# Fitting a minibinder to a Bacillota chemotaxis protein

A glutamate on a helix stands out in this site, a negative charge beside a patch of methionines and a phenylalanine. The target is a chemotaxis protein from Bacillota, possibly a single domain of it, and the binder has 71 residues. All structures and binding effects here come from calculation, and only experiments could confirm them.

Target sequence: MKVEFLNPFVYAGLKVLASEAGLKSVVSDKPQMRKAIATLHAVNVVIGVMGSVQGLVVYGMELHMAKGIIRAMTGQDFPITDPMAESALGELANLITGYASGTLEQAGWPSRISPPRIVRGTGVRFANSAINMLTVPIITELGQITIYLALREVHPAARATGSEGPTGGMTG

Starting binder: SAKQRALKKLARFLVMLLRRRFPEARRGISVRITVDRDLRISLRIRGKNPSRELRRSAREAARFVRAIRDQ

This is the structural model for those sequences.
Amino acid sequence: MKVEFLNPFVYAGLKVLASEAGLKSVVSDKPQMRKAIATLHAVNVVIGVMGSVQGLVVYGMELHMAKGIIRAMTGQDFPITDPMAESALGELANLITGYASGTLEQAGWPSRISPPRIVRGTGVRFANSAINMLTVPIITELGQITIYLALREVHPAARATGSEGPTGGMTG
Amino acid sequence: SAKQRALKKLARFLVMLLRRRFPEARRGISVRITVDRDLRISLRIRGKNPSRELRRSAREAARFVRAIRDQ
Repeated sequence: MKVEFLNPFVYAGLKVLASEAGLKSVVSDKPQMRKAIATLHAVNVVIGVMGSVQGLVVYGMELHMAKGIIRAMTGQDFPITDPMAESALGELANLITGYASGTLEQAGWPSRISPPRIVRGTGVRFANSAINMLTVPIITELGQITIYLALREVHPAARATGSEGPTGGMTG
Repeated sequence: SAKQRALKKLARFLVMLLRRRFPEARRGISVRITVDRDLRISLRIRGKNPSRELRRSAREAARFVRAIRDQ
């Protein structure tokens, strides 16, 4: 996975945590490549990325960090199972991923993102052991959130040389 | 007050969700839910031709803030 896909998500994470949750944060360790994760966190928000860059982004956190985000964003203490709690966690992930996707587009990698999917519970597995994930731990005043990236560049088949169809230059 | 500030946060968050769901709310339609010092909740939608679905969802959001206030 290219390092150029990492920085947009790190910067977006730090920015969005500050602007939307009021949290100061810092990357707490260097990014590490890890094989597919058999068990993630108590709370994991999964977003798909499609287009010139494809794959998954996962925002993993423990329960206390998730509760802190929910309160920081909504002003209320919703149970973790409440639809409002899921909306808050999903929106945080949407904002980070959307910002990063915009940066990727400006850098020449147009991409779209899927709706967030929240996966809870110890013992949750992502079954594809062939995928390596770049892991970025972020520490905040409320605890840790970890960004997991499994992204690859996709080259359109139309950019392969030898594709020679009728010209589109008739009328326009 | 602490209650006013908490309700303002909730209102801000719900407006953020509306802007996510309805692209027009990012592009010329303004939606605001305000909470005054007496905890009165007001909804204001400004701009050209807001959709029926946006108006309905914004009213539901304001009702939700009022429901939380009254708990």

Each variant is built on, and compared with, the working design, meaning the best one so far.

## Helix 2 and the binder's loops

What happens when F64H puts histidine in the binder's second helix?

Prediction: A large loss. Binder Phe64 rests against target Phe78 and Met84, whereas the histidine variant has no reliable placement. A polar ring probably suits these greasy neighbors poorly.

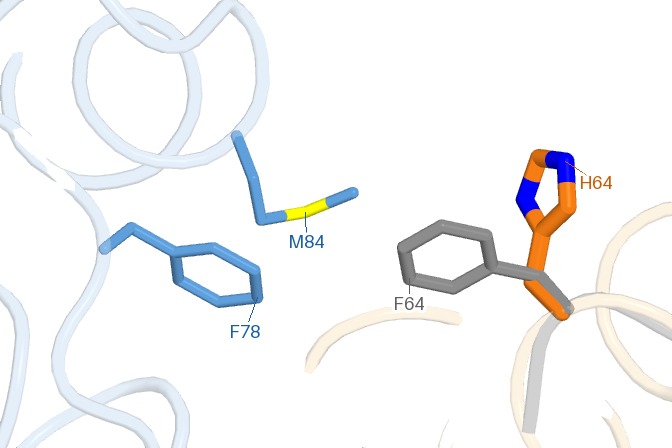
F64H is overlaid on the earlier pose beside target Phe78 and Met84, with the old side chain gray, the new one orange and target residues blue. Throughout, dashed lines are the polar contacts of just the one model drawn; the text follows the consensus of the predictions, so the two can differ.

How does tryptophan, F64W, fare at the same position?

Prediction: The calculation disfavors it, though less heavily than histidine. Again the model cannot settle on a pose. Tryptophan keeps a broad nonpolar face but may be too bulky for the space by target Phe78 and Met84.

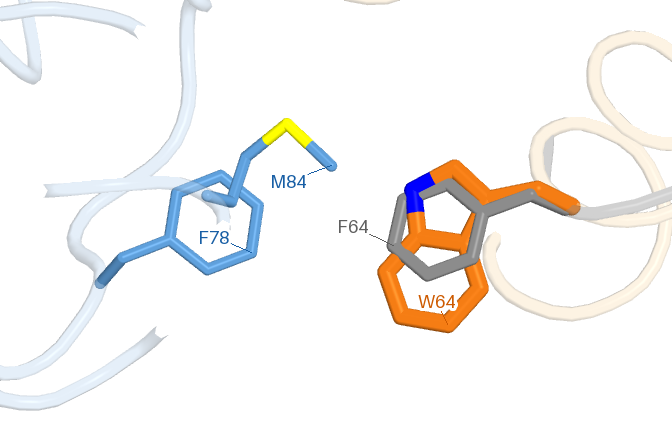
F64W is overlaid on the earlier pose near target Phe78 and Met84.

What follows from D38R, a charge reversal in a binder loop?

Prediction: Predicted binding is weaker. Asp38 has no lasting contact with the target, yet the arginine variant's placement is uncertain. The contacts do not explain this loss.

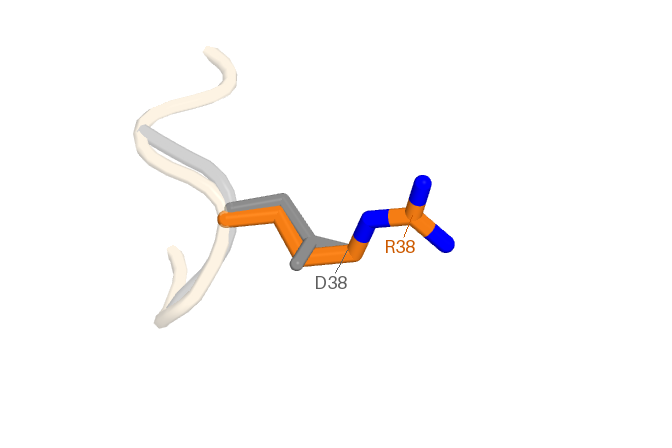
D38R is overlaid on the earlier pose, with no target residue near enough to draw.

What does Q71R do at the binder's C-terminus?

Prediction: A large gain, and this variant becomes the working design. Neither glutamine nor arginine touches the target steadily. Elsewhere, binder Ala6 now meets target Gly75, and binder Arg20 lies against target Glu91 as well as pairing with its charge. The benefit may be indirect, but its cause is unclear.

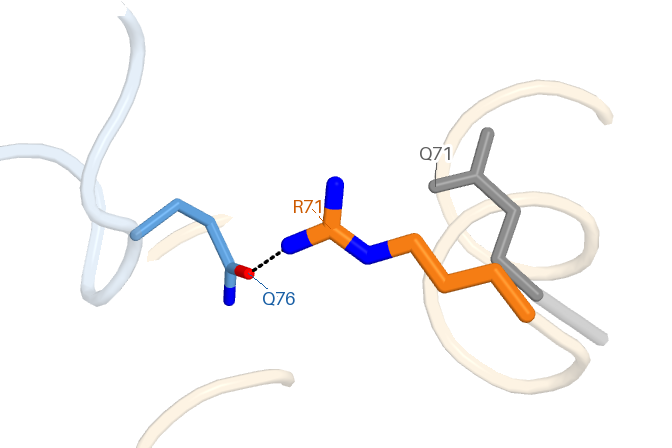
Q71R is shown with target Gln76.

## Along helix 1

With Arg71 in place, what is the effect of R20H?

Prediction: Predicted binding is much weaker. Binder Arg20 forms a salt bridge with target Glu91 and leans on Asn94, while histidine only grazes them. The binder shifts, and its Arg12 loses a salt bridge to target Glu20. Shorter and mostly uncharged, histidine seems a poor partner for Glu91.

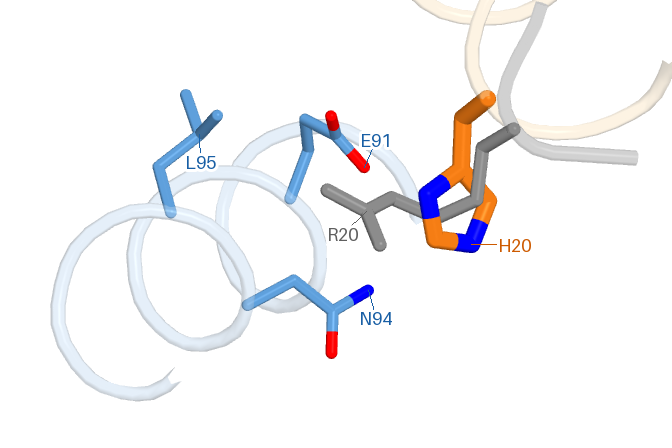
R20H is shown with target Glu91, Asn94 and Leu95.

How does the binder respond to K9W?

Prediction: The substitution is strongly disfavored by the calculation. Binder Lys9 lies over target Gly75, and with tryptophan no dependable pose emerges. A slender, flexible chain may follow this stretch of backbone better than a rigid double ring.

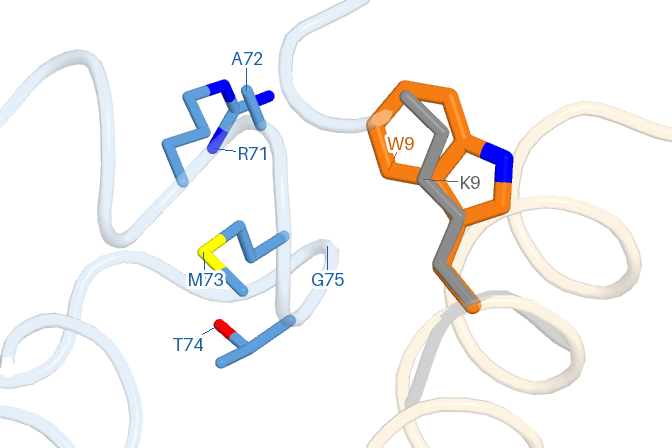
K9W is overlaid on the earlier pose beside target residues Arg71 through Gly75.

What comes of F13M, in the middle of the binder's contact face?

Prediction: The predicted loss is large. Binder Phe13 nestles among target Met73, Thr74, Met84, Ser87 and Ala88, and the methionine variant cannot be placed with confidence. Methionine is also hydrophobic, so the ring's size and shape probably matter.

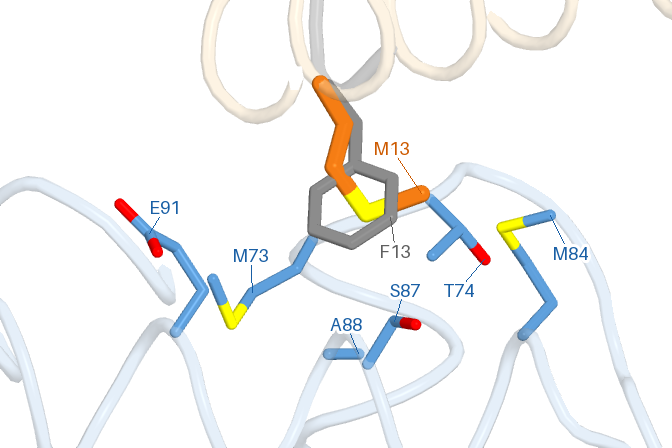
F13M is overlaid on the earlier pose among target Met73, Thr74, Met84, Ser87, Ala88 and Glu91.

## Both helices together

What results from combining L17M and F64L?

Prediction: Predicted binding is essentially unchanged, so the working design stays. Binder Met17 keeps leucine's contact with target Glu91 but not with Ser87. Binder Leu64 leaves target Phe78 and only brushes Met84, while binder Ile68 gains contact with Phe78, perhaps compensating. In this pairing at least, position 64 does without an aromatic ring.

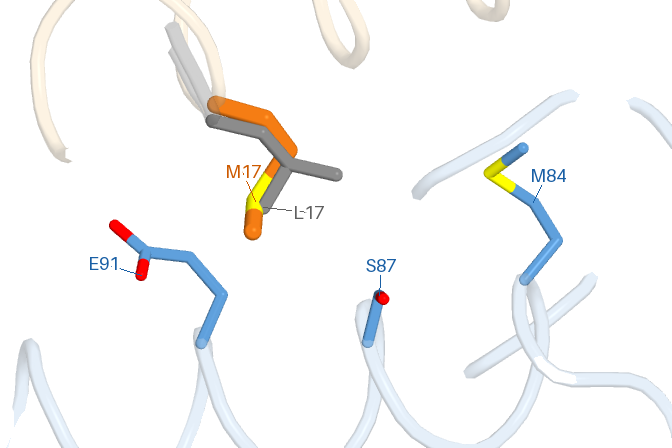
L17M is shown with target Met84, Ser87 and Glu91.

## The contact face of helix 1

How do K9S and L17K fare together?

Prediction: The calculation strongly disfavors the pair. Before, binder Lys9 covers target Gly75 and binder Leu17 meets Ser87 and Glu91; afterward, the pose is unresolved. Serine may be too short, or lysine too polar, even near a glutamate. Their effects cannot be separated.

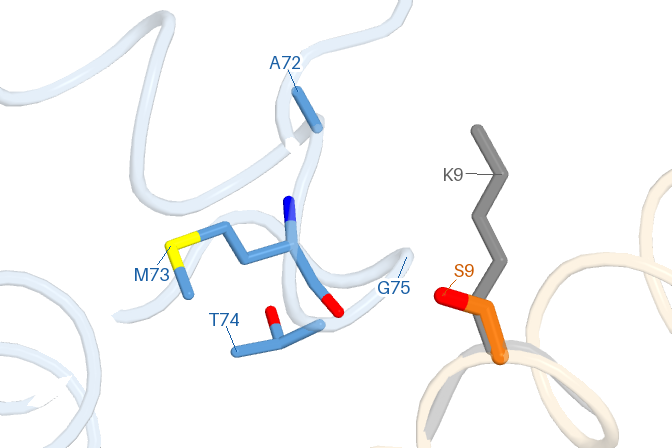
K9S is overlaid on the earlier pose beside target Ala72, Met73, Thr74 and Gly75.

What about asparagine at binder position 13, F13N?

Prediction: Predicted binding is far weaker. The phenylalanine's fit against target Met73, Met84 and their neighbors gives way to an uncertain placement. Like methionine, asparagine lacks the broad ring this pocket appears to need, and it adds polarity.

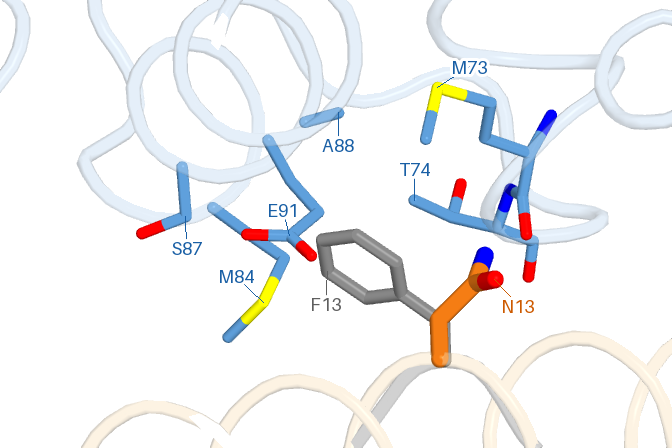
F13N is overlaid on the earlier pose among target Met73, Thr74, Met84, Ser87, Ala88 and Glu91.

What happens with two valines, L10V and M16V?

Prediction: A large loss, with no trustworthy pose. In the working design, binder Leu10 makes a backbone-to-backbone hydrogen bond with target Thr74 and sits against Thr74, Gln76 and Phe78. Binder Met16 touches target Glu91. Valine is shorter and less suited to helices, which could hurt at either position.

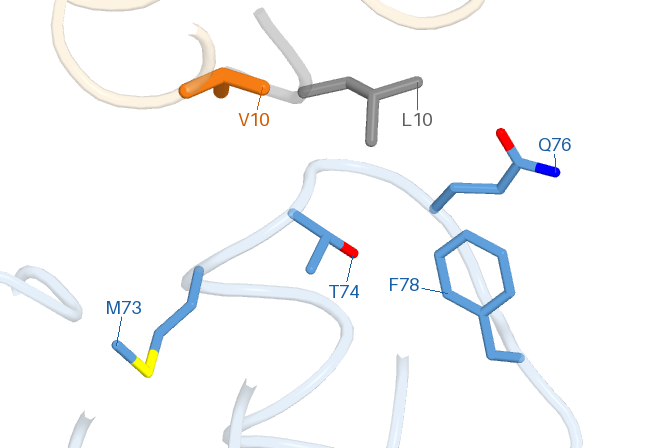
L10V is shown with target Met73, Thr74, Gln76 and Phe78.

What is the outcome of pairing A6G with R12K?

Prediction: This variant is heavily disfavored by the calculation. The binder moves, its position 6 loses contact with target Gly75, and Lys12 does not keep arginine's salt bridge to target Glu20. Lysine retains the charge but has less reach, which may contribute, though neither substitution is tested alone.

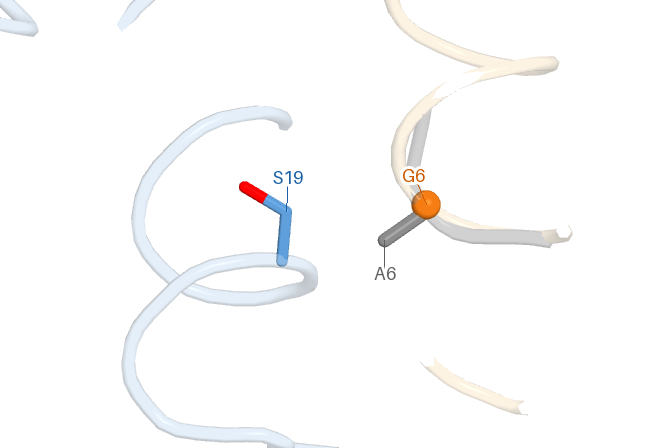
A6G is shown near target Ser19, with the old binder overlaid on the new pose.

Where do L10I and R20A leave the design?

Prediction: Predicted binding falls sharply, and no pose is convincing. Isoleucine branches closer to the backbone than binder Leu10 and may fit target Thr74, Gln76 and Phe78 less well. Alanine cannot reproduce binder Arg20's salt bridge to target Glu91 or its reach to Asn94. Either change could be responsible.

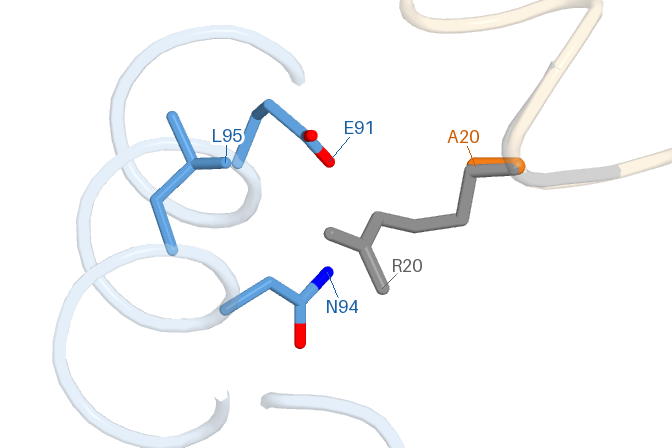
R20A is overlaid on the earlier pose near target Glu91, Asn94 and Leu95.

## The edge of the site and the Glu91 helix

How does A6G behave alongside S57A in helix 2?

Prediction: The calculation favors the pair, which joins Arg71 in the working design. Binder position 6 trades its contact with target Gly75 for a backbone hydrogen bond to Gln76, and binder Ile68 picks up target Phe78. Position 57 makes no steady contact as either residue. Glycine may allow a closer approach and alanine may steady helix 2, but neither earns sole credit. The result also hints that the earlier loss with Gly6 depends on Lys12.

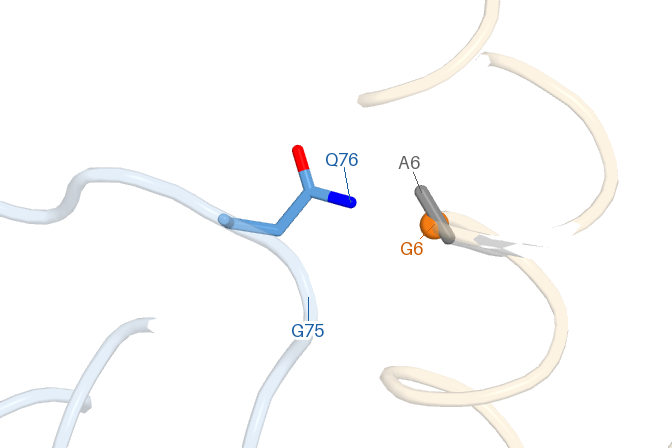
A6G is shown with target Gly75 and Gln76.

What does L17A do to this working design?

Prediction: A large predicted loss. Binder Leu17 rests on target Glu91, whereas alanine makes no lasting contact. Given the neutral variant containing methionine and the disfavored one containing lysine, this position seems to prefer a sizable nonpolar side chain.

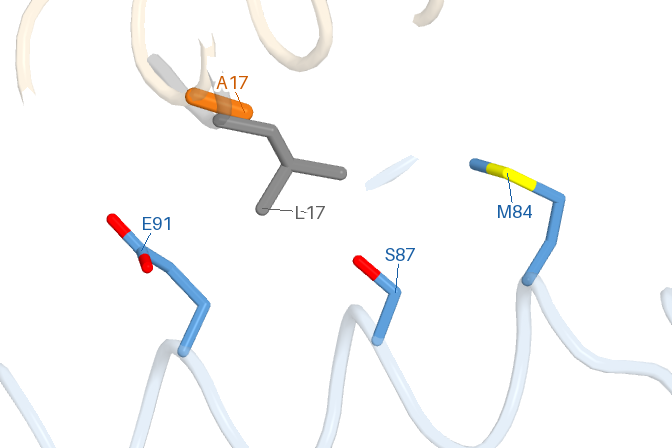
L17A is shown with target Met84, Ser87 and Glu91.

## What the target asks of a binder

The best design carries A6G, S57A and Q71R. Its predicted binding is much stronger than the starting binder's, and its interface is modelled with confidence.

Best design: SAKQRGLKKLARFLVMLLRRRFPEARRGISVRITVDRDLRISLRIRGKNPSRELRRAAREAARFVRAIRDR

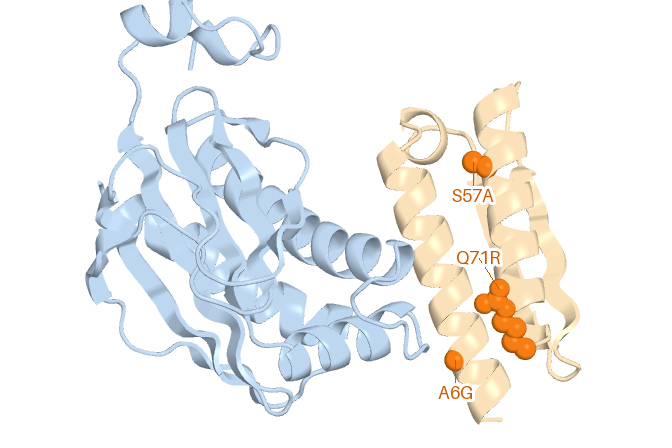
The whole final complex has the target in pale blue, the binder in pale orange and the side chains that differ from the start as orange spheres.

The predictions favor a nonpolar core on the binder: Phe13 in the pocket by target Met73 and Met84, Leu10 against Thr74, Gln76 and Phe78, and Leu14 on Met84. Binder Phe64 and Ile68 cover target Phe78, with leucine tolerated at 64 alongside Met17. Target Glu91 is best served by binder Arg20 for its charge, with Met16 and Leu17 lying along it. At the other edge, binder Lys9 and Gly6 make hydrogen bonds to the backbone of target Ala72 and to Gln76, respectively. Arg71 is favored without a steady contact of its own.

The calculations argue against losing the ring at binder position 13, shortening 17 to alanine, histidine at 20 or 64, tryptophan at 9 or 64, and arginine at 38. Branching next to the backbone at 10 or 16, serine at 9 and lysine at 12 or 17 are also suspect, though the evidence comes only from paired substitutions.